Designing a minibinder against a bacterial AMMECR1 domain-containing protein

The starting design was an 80-residue minibinder with four helices and a long loop after the first. Its target was a bacterial AMMECR1 domain-containing protein, or possibly one domain of it. Every structure here was computed, and every change in binding came from a model's assessment of those structures, with nothing measured.

Target sequence: MKNLLTLARNSILEEFTQGYNLNLNEFREAFKEEKSVFITLYKNKELRGCIGQLQATKPLYLNVYEMAKKAAFEDQRFYPITKDEMEEITIEISILSPLTTIETLNNIIIGKHGVMLRYKNQTAVFLPEVAYEQRWSIDQLKKALLAKAGIKKDIIENDIHYHVFTSKKITEKNLL

Starting design: MDERYREFLNTYLKTPPAFAGVEESEFFPGDLADTLEAYAGQLDLYSEEELKEIYGPEGYEAFLELIRRLAERYEEEQRQ

Co-folded model of the target and the binder:
Amino acid sequence: MKNLLTLARNSILEEFTQGYNLNLNEFREAFKEEKSVFITLYKNKELRGCIGQLQATKPLYLNVYEMAKKAAFEDQRFYPITKDEMEEITIEISILSPLTTIETLNNIIIGKHGVMLRYKNQTAVFLPEVAYEQRWSIDQLKKALLAKAGIKKDIIENDIHYHVFTSKKITEKNLL
Amino acid sequence: MDERYREFLNTYLKTPPAFAGVEESEFFPGDLADTLEAYAGQLDLYSEEELKEIYGPEGYEAFLELIRRLAERYEEEQRQ
């Protein structure tokens, strides 16, 4: 697990170093299981990027390698990270369980379960910590998912589909 | 910035806006315009009171600040 944080950081740093290529072979044996991830970057306790995937099609180490670059350089909510910023960056990895379909949100556990809502071709997701840290009720979580997905008009309740997952979160220790 | 503002944004932004048109195995493929519309579009669908009820008053204000920052970035990008 600590090695995944090193992989994520070096994946980002690779983009600033001409001629340097990471040796991914050392991660393959330990992290070959297919698991999806979200990479979250913080700069001085402020979110600086967060990109990931809900389902895995590649081994965990490749997903970490790829999503780290996307969080750093391709999150359209933020400018691409600069080399000088990297000394102020803290990396967090959320490793997701497979998605499980559920019929209703009534039995989820706030803080344990992340939720994906789908309605036709519209989708929204929150990681497990979101509703917990915001102190949302399940009803607030549902409404926030609908708002985030851009849904309000003419809702057909039976067309709402829910998936849940859990996550394991690892974060770099502060070096400063 | 108020610590409550930071805490809202740090959690709310932990996934990209709406995954419409994206396979669950891929990241969100939108550009800056799509990103801005995903957030600002909520202002067309929901009243101020409704969003304050969902996100809380401080969360709503942080959400407006997010939209303002993205709009500013979008405008800057158009000048290039």

The binder's first helix lay against the target's E46, L47 and the helical stretch from V130 to Q134, while the long loop crossed strands carrying the target's F38, Y42 and V125. The second and fourth helices met the target's loop around R77, and the end of the second joined the third in covering target residues from Q140 to K152. Each step mutated the working design, meaning the best so far, and was compared with it.

The first step was T to L at position 11, in the binder's first helix, where threonine rested against the target's V130 and E133 and hydrogen-bonded to Q134. The mutation was predicted to improve binding and entered the working design. Leucine gave up the hydrogen bond but touched all of the target's E129, V130, E133 and Q134. It probably covered the valine and the carbon stems of the polar side chains better than threonine could.

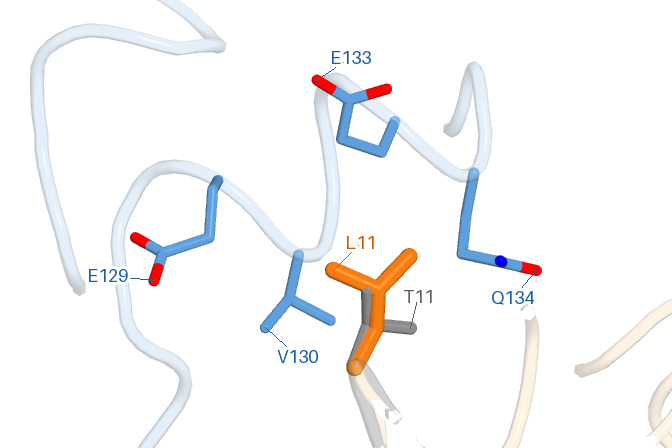
T to L at position 11 beside the target's E129, V130, E133 and Q134, with the old side chain gray, the new one orange and target residues blue. In every panel, a dashed line is a polar contact in that particular model; the discussion ignores those that don't recur across predictions.

Next came F to Q at position 27, a loop residue lying against the target's L54 and V125. Predicted affinity stayed about level, and phenylalanine was retained. Glutamine only grazed the target's I51, G52, M67 and K70, so the ring's contacts seemed to contribute little at this stage.

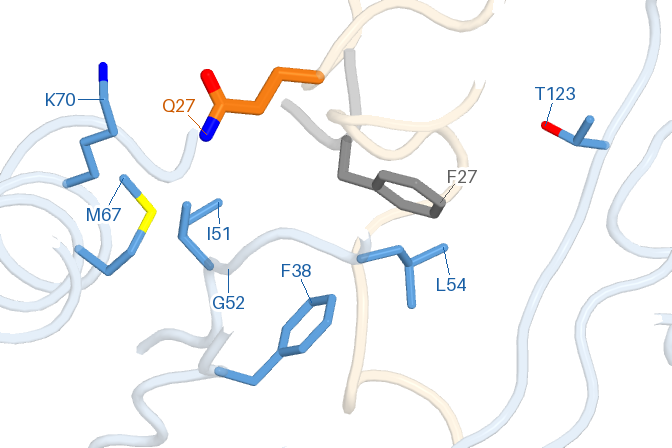
F to Q at position 27, with the target's I51, G52, L54, M67 and K70.

In the second helix, T to V at position 35 altered a residue that leaned on the target's R77. By the model, the design was about as likely to bind as before, and the mutation was left out. Valine, similar in shape, made the same contact, suggesting that the hydroxyl mattered little.

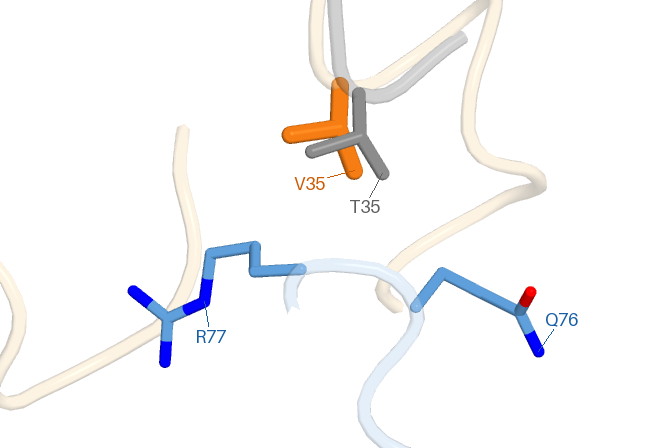
T to V at position 35, next to the target's Q76 and R77.

The fourth step paired F to G at position 19 with E to L at position 24, both in the long loop. In the working design, the phenylalanine just brushed the target's N121, and the glutamate only skimmed Q53, Q55 and T57. Predicted affinity rose, and both mutations were carried forward. Glycine remained at the fringe, but leucine settled against the target's L54 and M116 and formed backbone hydrogen bonds with L54 and Q55. Nearby, the binder's S25 gained a backbone bond to the target's Q53, and its E26 a salt bridge to K70. A nonpolar anchor and a more flexible backbone may both have helped seat the loop, but neither mutation was tested alone.

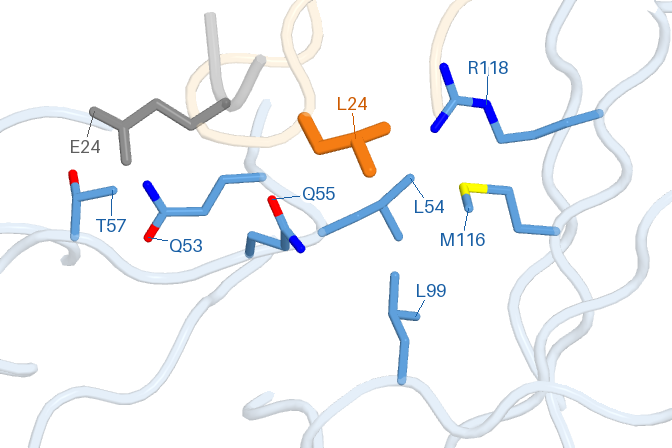
E to L at position 24, among the target's Q53, L54, Q55, T57 and M116.

L to F at position 11 then replaced the leucine spanning the target's E129, V130, E133 and Q134. The result was far less likely to bind, by the model, and leucine stayed. The ring no longer reached Q134, and the binder's F8 lost that contact too. A broad, rigid side chain presumably fitted this helical surface poorly.

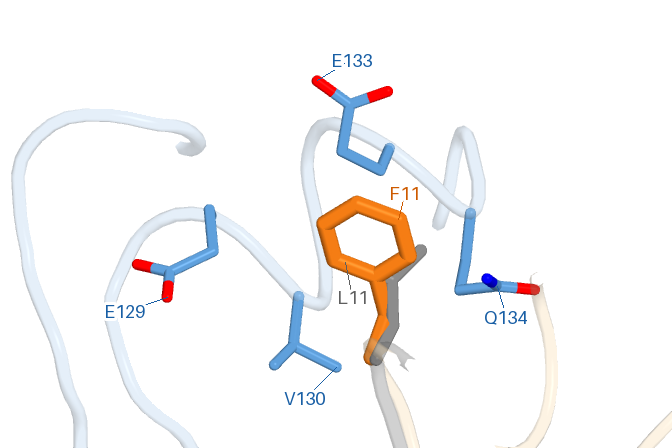
L to F at position 11, facing the target's E129, V130, E133 and Q134.

The sixth step was F to V at position 27. By now this ring nestled among the target's F38, L54, T123 and V125, with its backbone bonded to G52. The mutation was predicted to impair binding and was dropped. Valine touched the target's M67 and K70 instead, and the binder's E26 lost its salt bridge. Glutamine had been tolerated here before the loop mutations, so the ring may have become more important once it was better seated, though the substitutes also differed.

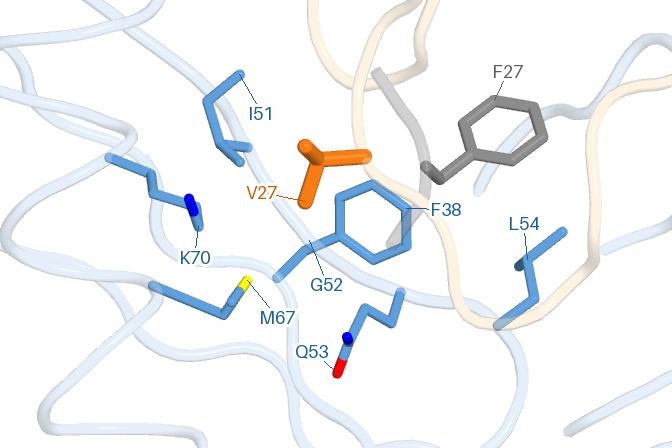
F to V at position 27, with the target's F38, G52, L54, M67 and K70.

With L to K at position 11, a positive charge took the place of the leucine on the target's E129, V130, E133 and Q134. Predicted affinity fell sharply, and the working design was unchanged. Lysine formed a salt bridge with E133 but left V130 and Q134. An exposed charge pair apparently could not repay the loss of close nonpolar contact.

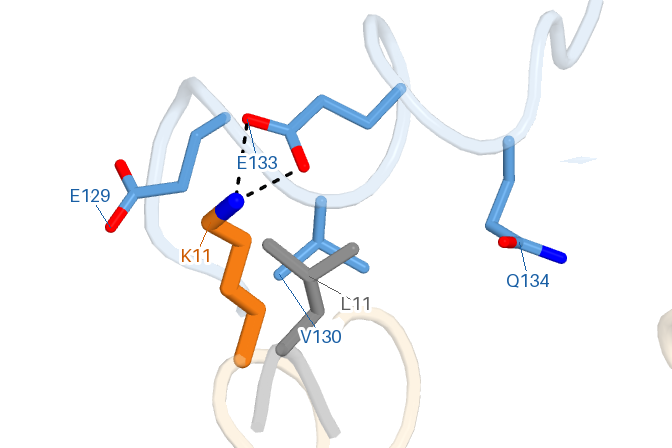
L to K at position 11, near the target's E129, V130, E133 and Q134.

The eighth step combined F to Q at position 8, in the first helix, with P to I at position 29, in the loop. The old residues touched the target's Q134 and I51, respectively. Together the mutations were predicted to impair binding severely, and neither was kept. Glutamine hydrogen-bonded to Q134, while isoleucine left I51 and hardly reached the target's Q76. Losing either the aromatic surface or proline's restraint on the loop could have been responsible.

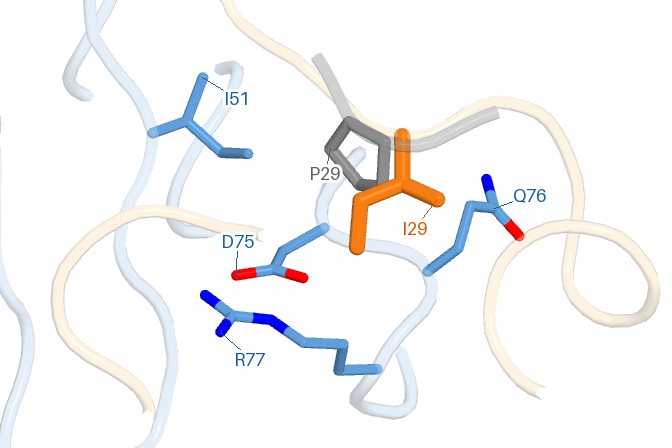
P to I at position 29, with the target's I51, Q76 and R77.

T to D at position 15 changed a loop residue lying against the target's F38 and L127. Threonine also hydrogen-bonded to the target's V125 backbone and K148, and used its own backbone to bond with R77 and K148. The modelled affinity dropped steeply, so threonine remained. Aspartate touched F126, bonded to the L127 backbone and formed a salt bridge with K148, but the original network was gone. A charge was probably costly in such nonpolar surroundings.

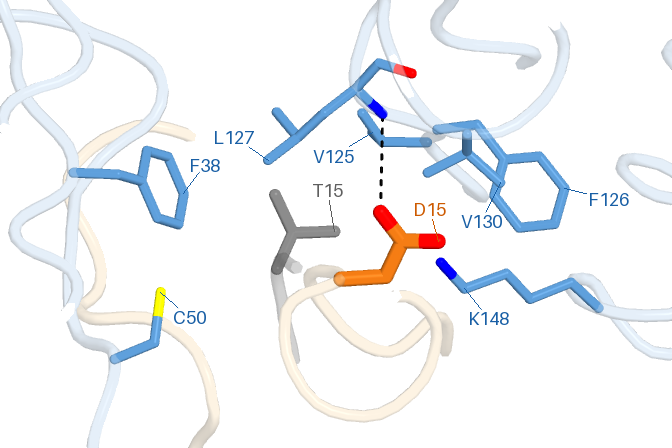
T to D at position 15, among the target's F38, V125, F126, L127 and K148.

The tenth step, Y to R at position 12, replaced a first-helix ring resting on the target's F126. By the model, this design was much less likely to bind, and it was set aside. Arginine lay against the target's W136 instead, and the binder's L11, L13 and K14 each lost a contact. Breaking the aromatic pairing may have unsettled this whole segment.

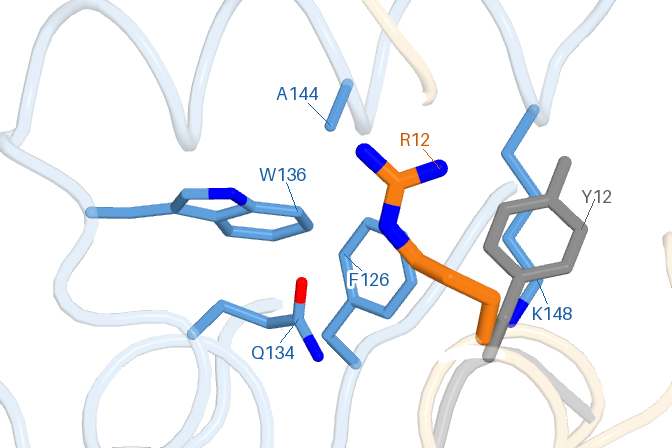
Y to R at position 12, near the target's F126, W136 and K148.

P to Y at position 17 came together with E to Y at position 53. The loop proline had only faint contact with the target's R77 and K148, while the third-helix glutamate made a salt bridge to K143 and a backbone bond to Q140. Predicted affinity fell, and both were discarded. The binder's Y17 touched the target's K148 and A149, and its Y53 lay along D139, Q140 and K143, hydrogen-bonding to D139. The added surface perhaps failed to offset the lost salt bridge, the lost proline or the binder's Y39 parting from the target's R77.

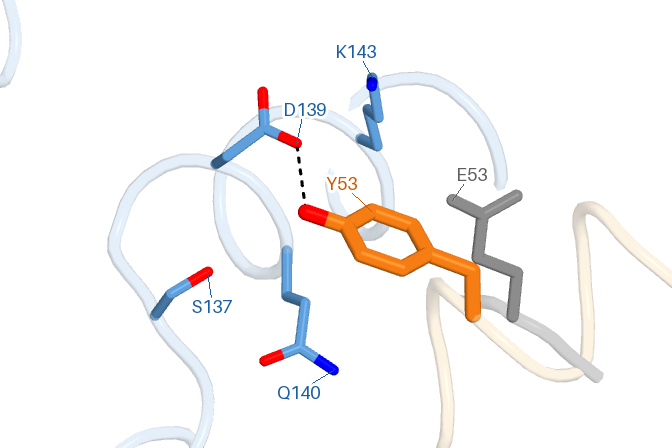
E to Y at position 53, beside the target's D139, Q140 and K143.

Also in the third helix, I to D at position 54 removed a side chain lying on the target's K143 and A144. A large loss of binding was predicted, and isoleucine was kept. Aspartate touched only K143, without a salt bridge, and the binder's L45 and Y46 lost contacts with the target's K152. This spot seemed to need nonpolar cover despite the neighbouring lysine.

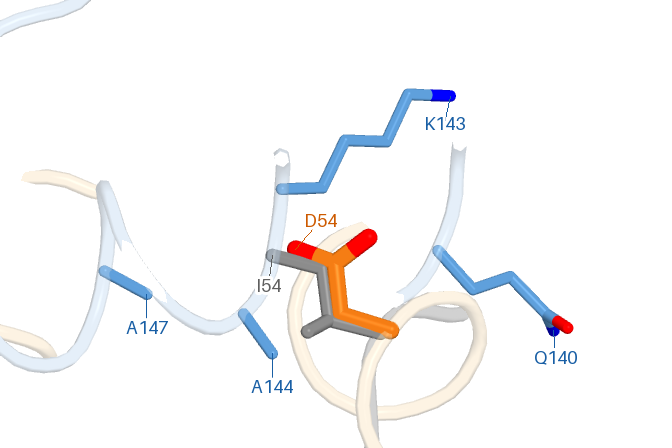
I to D at position 54, against the target's Q140, K143, A144 and A147.

The thirteenth step was I to F at position 67, a fourth-helix residue with no consistent target contact. The design became far less likely to bind, by the model, and was not adopted. Phenylalanine made no lasting contact either, so direct interactions did not explain the result. Its bulk may have disturbed the binder's own fold, since the binder's T15, V22 and Y39 all lost contacts.

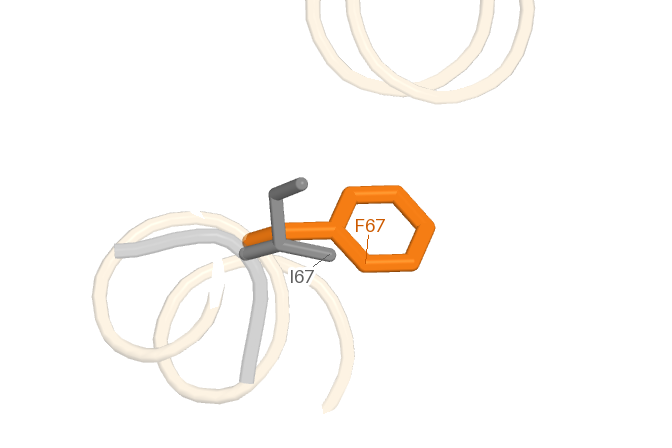
I to F at position 67, with no target residue close enough to be drawn.

M to I at position 1 was then joined by T to L at position 15. Methionine scarcely met the target's E46, whereas threonine sat against F38 and L127 and hydrogen-bonded with R77, V125 and K148. The pair lowered predicted affinity greatly and was dropped. Isoleucine rested on E46, and leucine touched the target's F38, V125, F126 and L127 but kept only the backbone bond to K148. Losing threonine's hydroxyl was a plausible cause, consistent with the aspartate result, although this step did not isolate it.

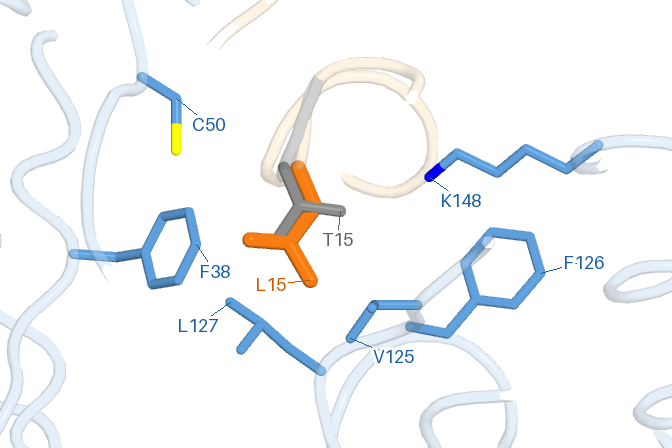
T to L at position 15, with the target's F38, V125, F126, L127 and K148.

K to R at position 14 altered a loop lysine that formed salt bridges with the target's E92 and E129, hydrogen-bonded to Y42 and lay on L127, close to the like-charged K169. The mutation was predicted to impair binding heavily, and lysine stayed. Arginine had all the same partners, so its own contacts offered no explanation. Its larger head may have displaced the loop, where the binder's T15 lost a backbone bond and its A18 and V22 left the target's T123.

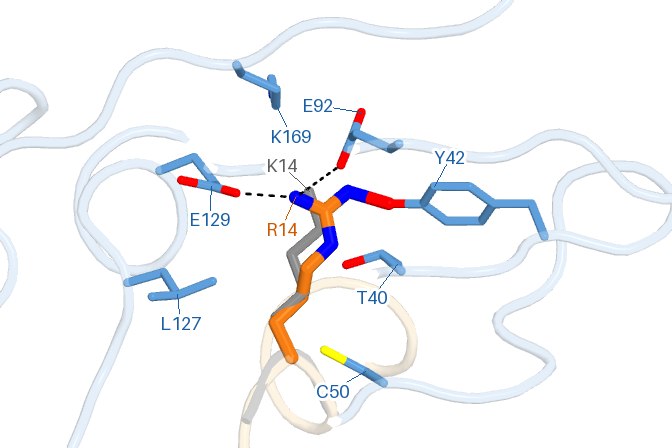
K to R at position 14, among the target's Y42, E92, L127, E129 and K169.

The sixteenth step coupled T to D at position 15 with Q to M at position 42. Threonine held its network around the target's F38, V125 and K148, and the second-helix glutamine touched the target's A147 and bonded to its backbone. Predicted affinity fell a long way, and neither mutation was retained. Aspartate again met F126 and K148, while methionine stayed on A147 without the hydrogen bond. Aspartate alone had already caused a large predicted loss, so methionine's own effect was unclear.

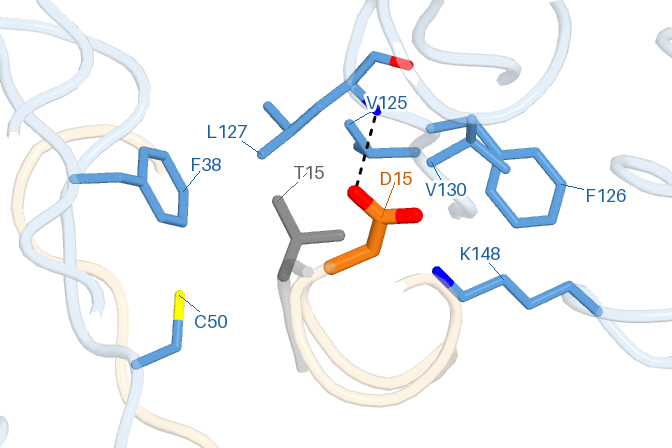
T to D at position 15, shown with the target's F38, V125, F126 and K148.

E to L at position 26 replaced the loop glutamate that formed a salt bridge with the target's K70. No clear change in binding was predicted, and the working design kept glutamate. Leucine lay against the target's M67 and K70, perhaps exchanging the charge pair for nonpolar contact of similar worth.

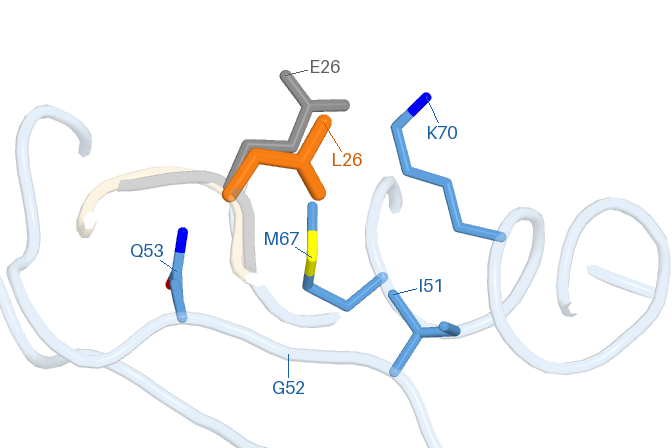
E to L at position 26, beside the target's M67 and K70.

K to A at position 14 cut back the lysine that engaged the target's Y42, E92, L127 and E129. By the model, the binder was much less likely to bind, and the mutation was not kept. The binder shifted on the target, alanine touched only F38, and first-helix contacts with the target's E46, E129 and Q134 were lost. Taken with the arginine result, this suggested that lysine's charge and shape together helped position the binder.

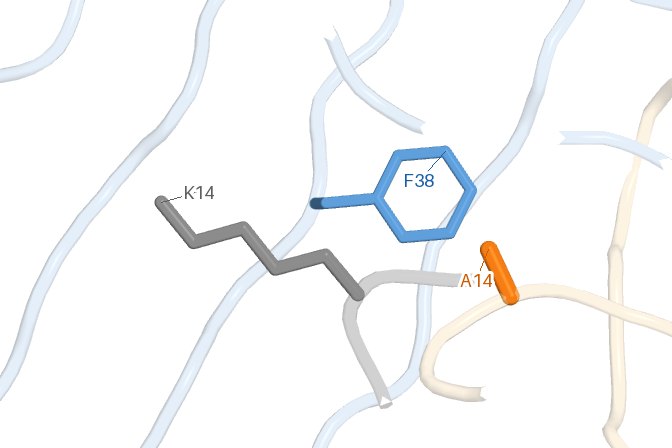
K to A at position 14 near the target's F38, with the old binder laid onto the new pose.

The best design overall was the one from the fourth step, carrying T to L at position 11, F to G at position 19 and E to L at position 24. It was more likely to bind than the start, by the model, and its interface was predicted with confidence.

Final design: MDERYREFLNLYLKTPPAGAGVELSEFFPGDLADTLEAYAGQLDLYSEEELKEIYGPEGYEAFLELIRRLAERYEEEQRQ

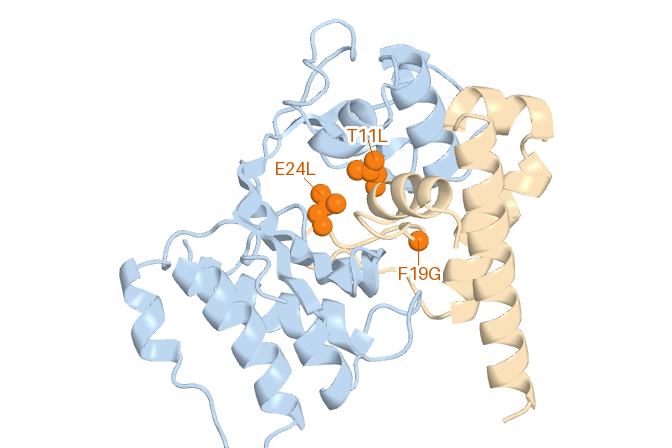
The whole final complex, with the target pale blue, the binder pale orange and side chains that differ from the start as orange spheres.

For this target, the predictions favored an interface centred on the end of the binder's first helix and the loop after it. They preferred leucine at position 11 over the target's V130, an aromatic ring at 12 against F126, lysine at 14 between E92 and E129, and threonine at 15 to bond with V125 and K148. Further along, they favored leucine at 24 on the target's L54 and M116, tested only alongside glycine at 19, phenylalanine at 27 near F38 and V125, and a nonpolar side chain at 54 over A144. Positions 26 and 35 each tolerated a nonpolar substitute. The predictions argued against extra bulk at 14 or 67, an aromatic ring at 11, and new charges at 11, 12, 15 or 54, even where a salt bridge could form.